The target is a transcriptional regulator of the BlaI/MecI/CopY family from Actinomycetes, possibly a single domain of it: MRRLGDLEAEIMDRLWRWKRPATVREVVDDINKERPLAYTTVMTVANILYNKGWLLRGKQGRAWVYSPVRSREEYAAALMEDGLGTSEDRPVALTHFVQQLGADELSALRKALRAAGRQDRS

The starting binder is a nanobody of 122 residues: QVQLQESGGGLVQAGGSLRLSCAASGNGSRFSLMGWYRQAPGKEREFVAGINYDGIALYADSVKGRFTISRDNAKNTVYLQMNSLKPEDTAVYYCAVNLLFSPLPRGGFSYWGQGTQVTVSS

Computed backbone of the complex, before any changes:
């Protein structure tokens, strides 16, 4: 799966914001503040995410608790890598991407590139 | 090539403590998920603890409250502090990690160490 579907995103968004393991009940209760959604539907999608390796799962008493394998930023980086992988001319794709960056993002990219060039020294 | 170097195993009396360490390395690798599994003689390998890049930890019920997982992202090192050790904790302990861009298998871990023996005597 390259991108999150709608419900997958709603589940992951909450788990990333809460920054703690959580049950399906907690996720369902929070979604239901905005729209009705069945417990079994959320459970099914949480288990899909677990089986694809996006979530760790553990037991807390009789309930399953879930936590993300990747941070939101790590997930974003994986999507960027996947997007680049669809290109037949990666240098051109990178050029288009860089041309859309704002000043703060360009500064961050320059810093990241310097750090990557120094990794062999540590 | 991901390399995992485990240390800290050994013989300890029941009630005692050990601290396991695992240093992970590889060309340019970023480790998103780090954790520990164990395998006692004649038993299947079982999850002990996992920790994501943000420091969110998840534990097996059998070790919760006695073991603490932590990580040092600058050193790419994961630790397992094992307190109040019991003879049933005797096992080979395996370090496990996942790379940021590696495929995500069920459970999230793709690379495994060679293991370190922990023996808890009565």
């Amino acid at each position: 799966m390259r991108r999150l579907g709608d419900l997958e995103a709603e589940i992951m968004d909450r788990l990333w914001r809460w920054k703690r393991p959580a049950t399906v009940r907690e996720v369902v209760d929070d979604i239901n503040k905005e729209r009705p959604l069945a417990y079994t539907t959320v459970m099914t999608v949480a288990n899909i995410l677990y089986n694809k390796g996006w979530l760790l799962r553990g037991k807390q008493g009789r309930a399953w608790v879930y936590s993300p394998v990747r941070s939101r930023e790590e997930y974003a980086a994986a999507l960027m890598e996947d997007g680049l992988g669809t290109s037949e001319d990666r240098p051109v794709a990178l050029t288009h991407f860089v041309q859309q960056l704002g000043a703060d993002e360009l500064s961050a990219l320059r810093k990241a590139l310097r750090a990557a060039g120094r990794q062999d020294r540590s | 090539q991901v390399q995992l170097q485990e240390s800290g195993g050994g013989l300890v009396q029941a009630g005692g403590s050990l601290r396991l360490s695992c240093a992970a390395s590889g060309n340019g690798s970023r480790f998103s998920l780090m954790g520990w599994y164990r395998q006692a003689p004649g038993k299947e390998r079982e999850f002990v603890a996992g920790i994501n890049y943000d420091g969110i930890a998840l534990y097996a019920d059998s070790v919760k409250g006695r073991f603490t997982i932590s990580r040092d992202n600058a050193k790419n090192t994961v630790y397992l502090q094992m307190n109040s050790l019991k003879p049933e904790d005797t096992a080979v302990y395996y370090c496990a990690v996942n790379l940021l861009f590696s495929p995500l298998p069920r459970g999230g871990f793709s690379y495994w160490g060679q293991g370190t023996q922990v023996t808890v005597s009565s």

The site on the target combines strands (Leu55 to Gln60, Val65 to Pro68), loops (including Lys19 to Pro21, Gly53, Trp54 and Val69 to Ser71) and helices (Tyr50 to Lys52, Glu74, Ala77, Ala78 and Glu81). The nanobody approaches it mainly through its binding loops, CDR1, CDR2 and CDR3. Numbering is sequential along each chain and follows no antibody scheme. All structures and outcomes here are computed, and none has been confirmed by experiment. Each candidate is made from the best design so far, the incumbent, and compared with it.

The first candidate has phenylalanine in place of Leu33 in CDR1, and the result is a large predicted loss. The leucine packs against target Leu56 and Val69, whereas the mutant cannot be placed on the target with confidence. A rigid aromatic ring may be too bulky for this hydrophobic patch.

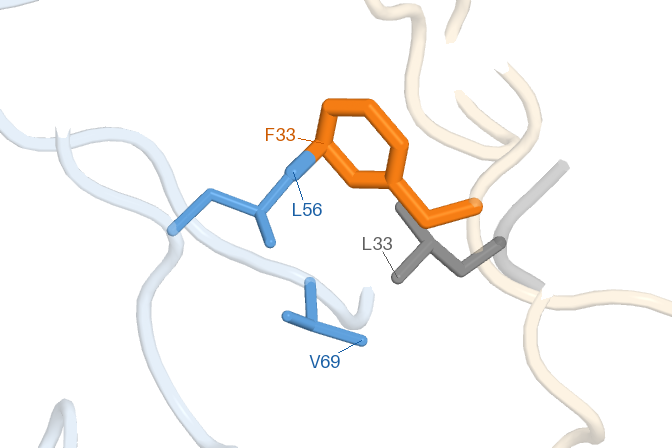
Phenylalanine in place of Leu33 beside target Leu56 and Val69, with the old side chain gray, the new one orange and target residues blue. Only one of the repeated predictions is pictured each time, with dashes for its possible hydrogen bonds; the text goes by what most predictions agree on, which may be fewer bonds.

Arginine in place of Leu100, proline in place of Leu104, histidine in place of Pro105 and leucine in place of Arg106 are together predicted to be severely damaging. In the incumbent's CDR3, Leu100 lies against target Glu74 and hydrogen-bonds through its backbone to Arg70. Leu104 rests on target Gly53, Trp54 and Arg70, Pro105 grazes Gly53, and Arg106 packs against Tyr50. No reliable complex emerges, and no single mutation can be blamed.

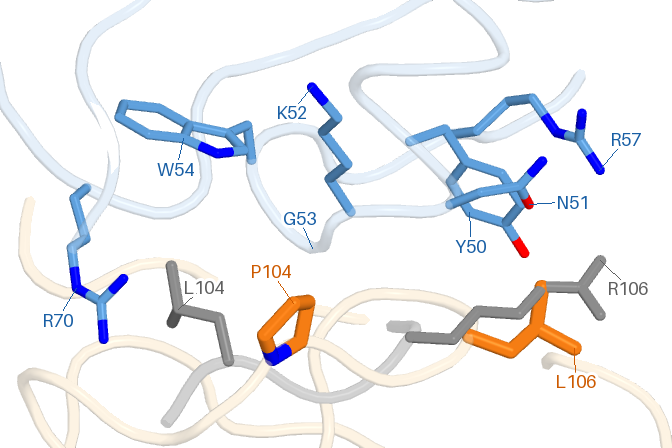
Proline in place of Leu104 and leucine in place of Arg106, near target Tyr50, Trp54, Arg57 and Arg70.

Leucine in place of Asn98 with glycine in place of Phe101 is predicted to be tolerated, with little net change. Position 98 stays at the fringe of the contact, while glycine trades the ring's packing on target Ala77, Ala78 and Glu81 for a backbone hydrogen bond to Arg2. Binder Tyr53, Asp61 and Leu100 lose contacts, but Ser32 gains hydrogen bonds to target Arg70 and Glu74, perhaps in compensation. The incumbent stands.

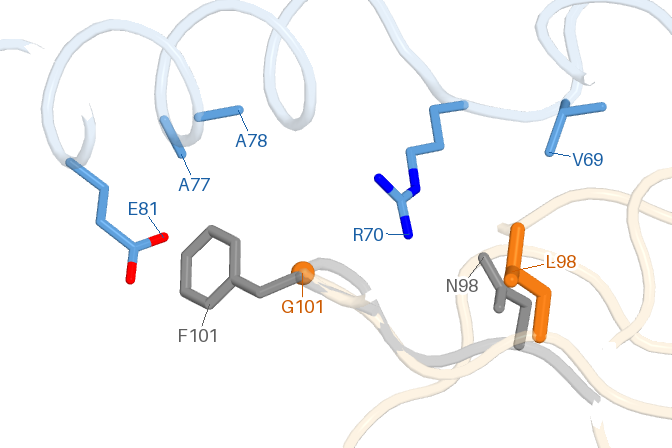
Leucine in place of Asn98 and glycine in place of Phe101, with target Val69, Arg70, Ala77, Ala78 and Glu81.

With asparagine in place of Gly28, computed binding is essentially unchanged. Neither residue holds a steady contact from this CDR1 position. Binder Leu58 and Leu99 pick up contacts elsewhere, but the mutation is not kept.

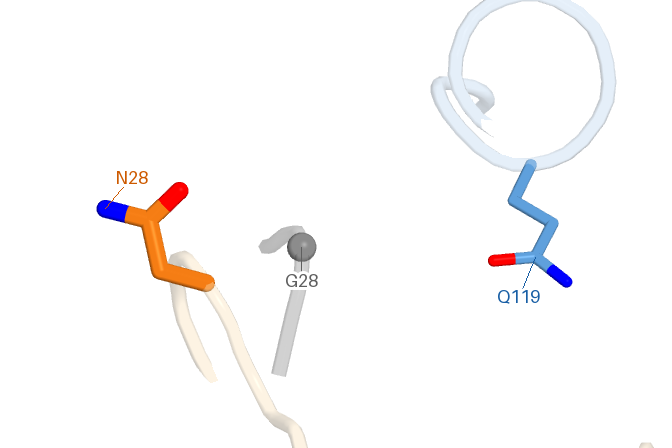
Asparagine in place of Gly28, shown with target Gln119.

Lysine in place of Ser32 and histidine in place of Tyr53 are expected to hurt badly. The serine sits lightly against target Val69, Arg70 and Glu74, and the tyrosine, in CDR2, packs against Glu74. The pair leaves no dependable binding geometry, possibly because a long cationic side chain is crowded or repelled beside Arg70.

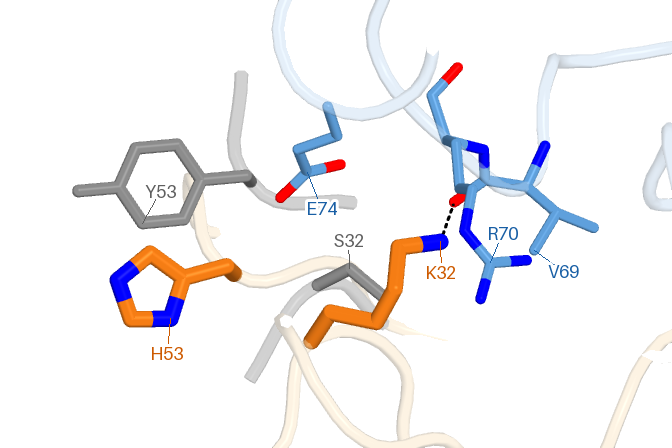
Lysine in place of Ser32 and histidine in place of Tyr53, near target Val69, Arg70 and Glu74.

Glutamate in place of Leu104, combined with arginine in place of Gly108, is strongly disfavored by the calculation. One charge replaces the hydrocarbon covering target Gly53 and Trp54, and another arrives where glycine just brushes Gly53. Either the cost of burying charge or the added bulk could explain why the model finds no convincing complex.

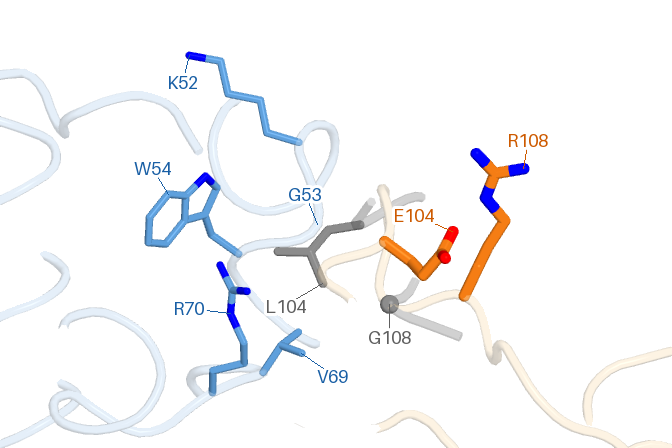
Glutamate in place of Leu104 and arginine in place of Gly108, around target Gly53, Trp54 and Arg70.

Computed binding goes down sharply with proline in place of Gly107. The glycine has only glancing contact with target Tyr50 and Leu56, yet the mutant's placement becomes uncertain. Proline restricts the backbone and lacks an amide hydrogen, so CDR3 may be unable to keep its shape.

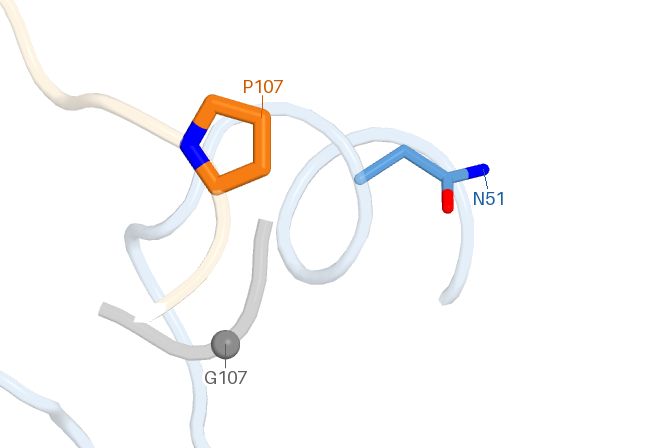
Proline in place of Gly107, laid onto the earlier design's pose near target Asn51.

Tryptophan in place of Leu58 and tyrosine in place of Leu104 bring a large predicted loss. Leu58, in CDR2, fits against target Pro21, Leu56 and Arg57, while Leu104 covers the Trp54 patch. With both enlarged, no trustworthy arrangement is found, suggesting that at least one site lacks room for a ring.

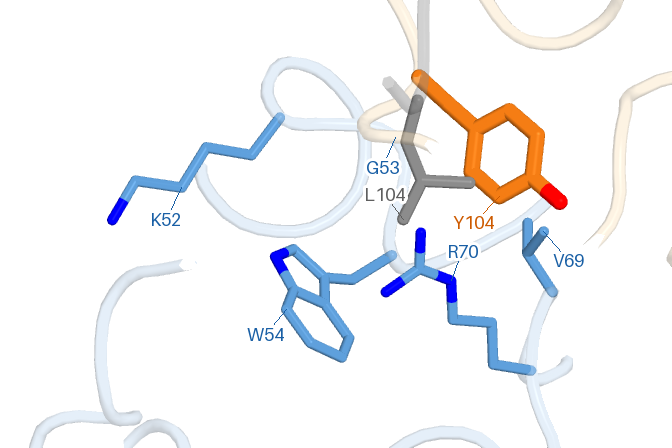
Tyrosine in place of Leu104, beside target Gly53, Trp54 and Arg70.

Threonine in place of Pro105 gives a predicted gain. The proline grazes target Gly53, and the threonine makes similarly light contact with Asn51, Lys52 and Gly53. More happens elsewhere: binder Arg106 now packs against target Asn51, Phe109 against Leu56 and Leu58 against Val65, although Tyr53 eases away from Glu74. Removing the proline ring plausibly lets CDR3 settle more closely. This candidate becomes the incumbent.

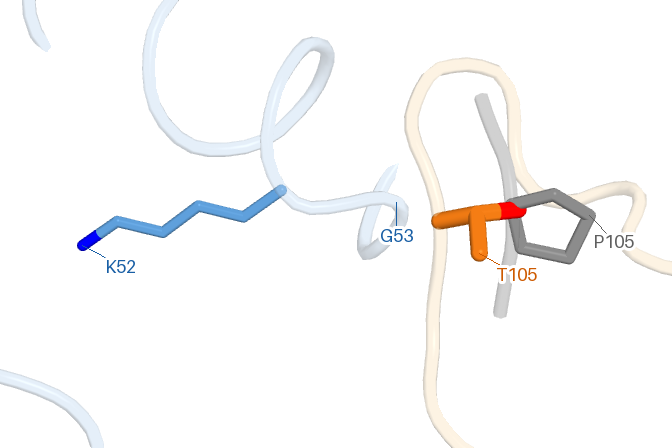
Threonine in place of Pro105, next to target Lys52 and Gly53.

Aspartate in place of Phe109 is predicted to be highly damaging. The ring's contact with target Leu56 is gone, and the complex can no longer be modelled with confidence. A short, charged side chain is probably a poor partner for that hydrocarbon surface.

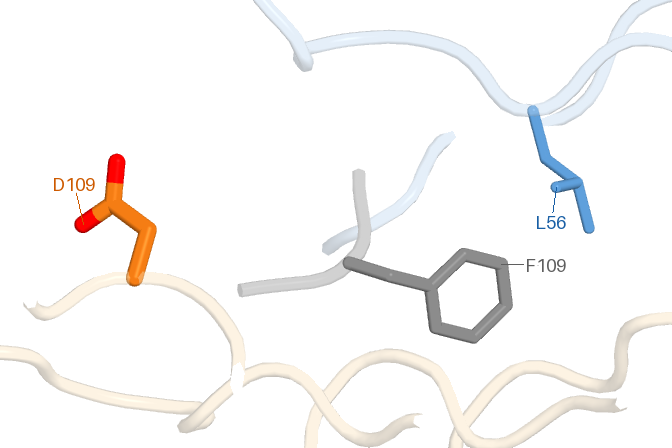
Aspartate in place of Phe109, laid onto the earlier design's pose beside target Leu56.

Computed binding goes up with alanine in place of Leu33 and arginine in place of Tyr53. Alanine still reaches target Leu56 and Val69, and arginine packs against the oppositely charged Glu74, which the tyrosine only skims. Binder Phe47 loses contact with target Leu56, but Asn98 now meets Val69, and both Asn98 and the Leu99 backbone hydrogen-bond to target Arg70. A smaller residue at 33 may let CDR3 move in, though the two effects are not separated. Both mutations are carried forward.

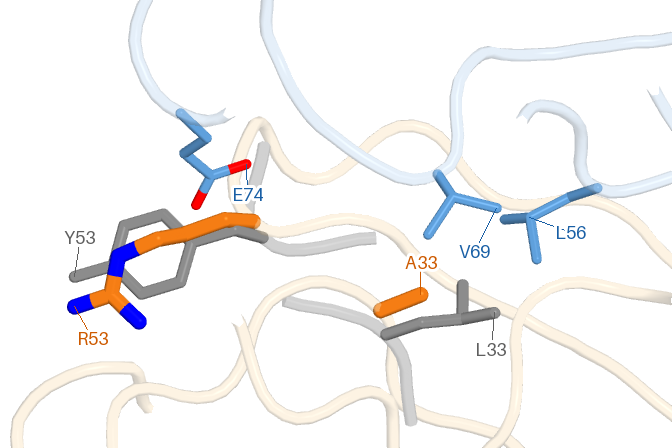
Alanine in place of Leu33 and arginine in place of Tyr53, with target Leu56, Val69 and Glu74.

Valine in place of Asp54 is expected to hurt. The CDR2 aspartate lies lightly against target Lys19 and Ser71, whereas valine keeps only the Ser71 contact. Binder Arg53 gains a salt bridge to target Glu74, but Ala33 and Asn98 lose their packing. Removing a negative charge near Lys19 may shift the binder unfavorably.

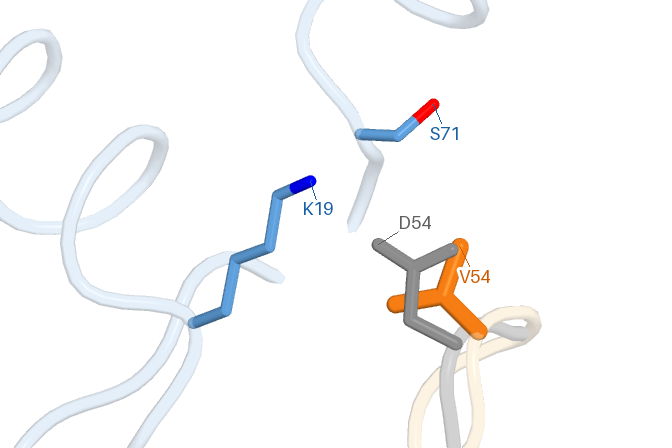
Valine in place of Asp54, near target Lys19 and Ser71.

Alanine in place of Gly107 produces a large predicted loss. In this incumbent the glycine forms a backbone-to-backbone hydrogen bond with target Tyr50, which alanine loses. Binder Asn98 and Arg106 also lose hydrogen bonds, and new ones from Arg53 and Asp61 do not make up the difference. As with proline, the likely explanation is that this stretch needs glycine's small size or backbone freedom.

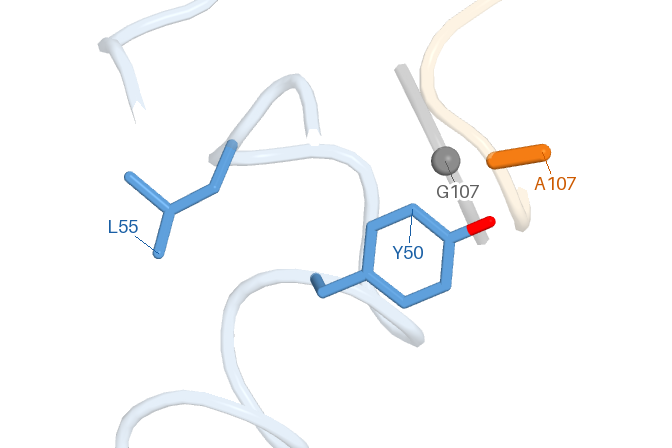
Alanine in place of Gly107, with target Tyr50 and Leu55.

Leucine in place of Ala33, together with proline in place of Ala57, is disfavored by the calculation. Both positions keep their contacts, 33 with target Leu56 and Val69 and 57 faintly with Pro21, but binder Asn98 lets go of Val69 and Arg70. This fits the idea that bulk at 33 holds CDR3 away, although the proline could also be responsible.

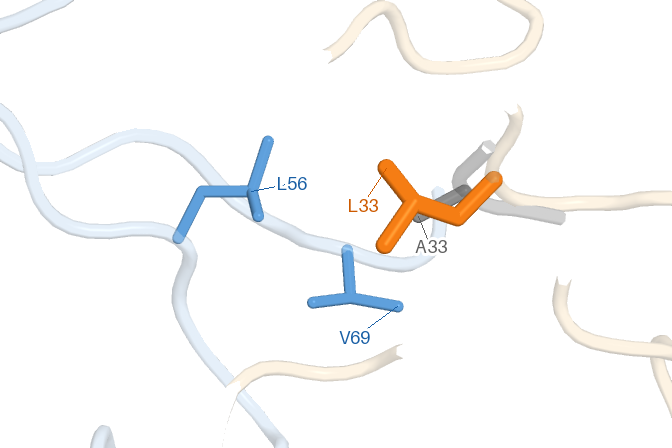
Leucine in place of Ala33, against target Leu56 and Val69.

Threonine in place of Ser32, glutamate in place of Asp54, glutamine in place of Asn98 and valine in place of Leu99 are jointly predicted to be advantageous. Threonine keeps serine's light contacts, and glutamine stays against target Val69, but positions 98 and 99 both give up hydrogen bonds to Arg70. Glutamate, one methylene longer than aspartate, forms a salt bridge with target Lys19. That is a plausible source of the gain, though it is not tested alone. All four mutations enter the incumbent.

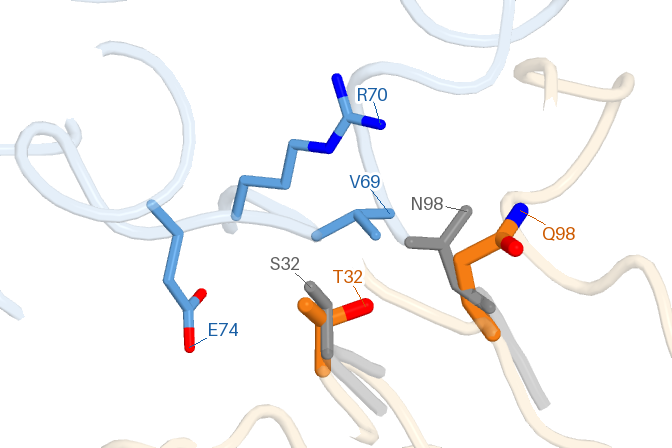
Threonine in place of Ser32 and glutamine in place of Asn98, near target Val69, Arg70 and Glu74.

With tryptophan in place of Thr32 and leucine in place of Arg106, computed binding drops steeply. Despite lying near the like-charged target Arg57, the arginine packs against Tyr50 and Asn51 and hydrogen-bonds to the latter, which a leucine side chain cannot do. Tryptophan may also overfill the space beside target Arg70. The candidate has no well-defined bound position.

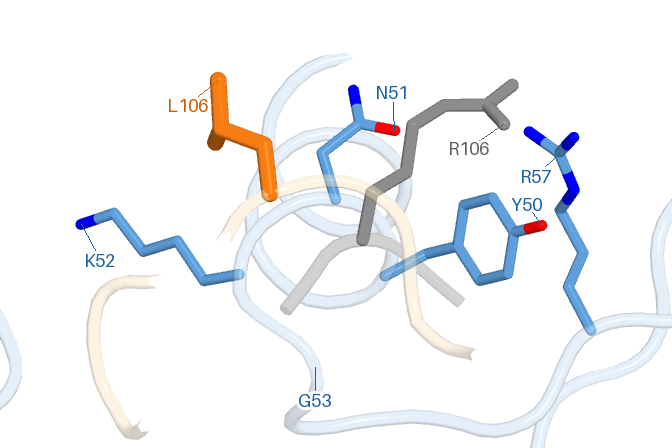
Leucine in place of Arg106, near target Tyr50, Asn51 and Arg57.

Arginine in place of Tyr59, arginine in place of Leu100, phenylalanine in place of Leu104 and leucine in place of Arg106 are expected to hurt severely. Tyr59 pairs its backbone with that of target Lys59, and the other three hold CDR3 against target Glu74, Trp54 and Tyr50, respectively. No credible complex remains, and the individual effects cannot be untangled.

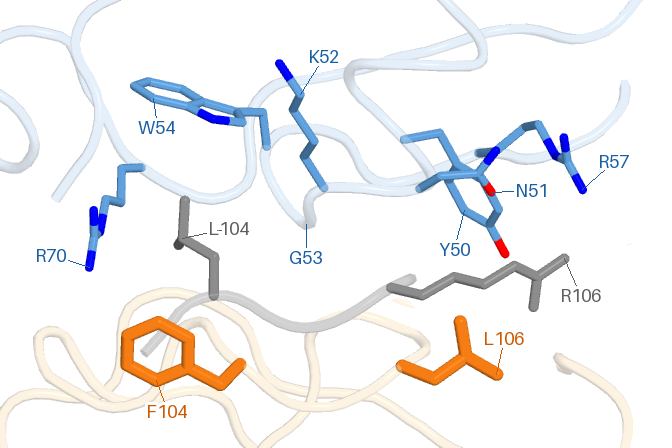
Phenylalanine in place of Leu104 and leucine in place of Arg106, laid onto the earlier design's pose near target Tyr50, Trp54 and Arg70.

Leucine in place of Ile56 is predicted to make little difference. This CDR2 position keeps its packing against target Lys19 and Arg20 and exchanges Pro21 for Ser67, apparently an even trade between isomers. Isoleucine is retained.

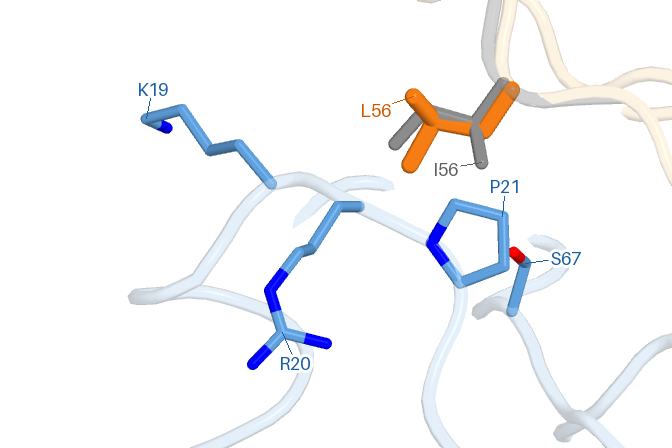
Leucine in place of binder Ile56, among target Lys19, Arg20, Pro21 and Ser67.

The best design overall carries Thr32, Ala33, Arg53, Glu54, Gln98, Val99 and Thr105. It has a confidently modelled interface and a large predicted gain over the start: QVQLQESGGGLVQAGGSLRLSCAASGNGSRFTAMGWYRQAPGKEREFVAGINREGIALYADSVKGRFTISRDNAKNTVYLQMNSLKPEDTAVYYCAVQVLFSPLTRGGFSYWGQGTQVTVSS

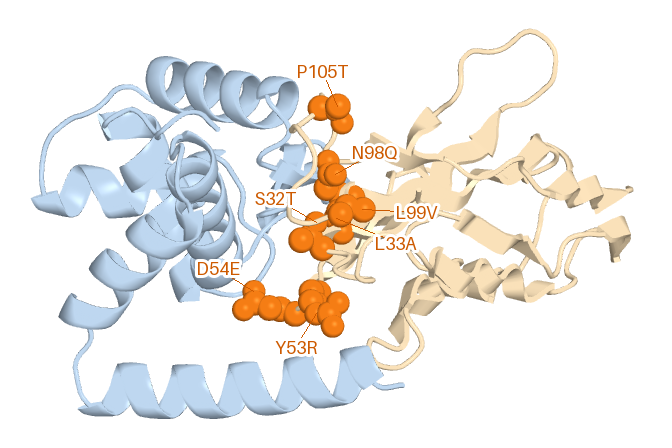
The final complex, with the target pale blue, the binder pale orange and side chains that differ from the start as orange spheres.

Against this target, the predictions favor closely fitted hydrophobic side chains on the patch around Leu56 and Val69: a small residue at binder position 33, leucine at 58 and phenylalanine at 109. Beside these, they favor an aliphatic residue at 56 and an acid at 54 long enough to reach target Lys19. Hydrogen bonds to the target's backbone secure the edges, from binder Asn52 to Pro68, from Tyr59 and Lys64 to Lys59, and from Gly107 to Tyr50.

In CDR3, the calculations favor glycine at 107 and threonine over proline at 105. Leu100, Leu104 and Arg106 appear worth keeping, although they are only ever changed alongside other residues, while Phe101 can be given up in at least one combination. The changes to avoid, on these predictions, are an aromatic ring at 33, valine at 54, a side chain at 107 and aspartate at 109, with weaker evidence against large residues at 32 and 58.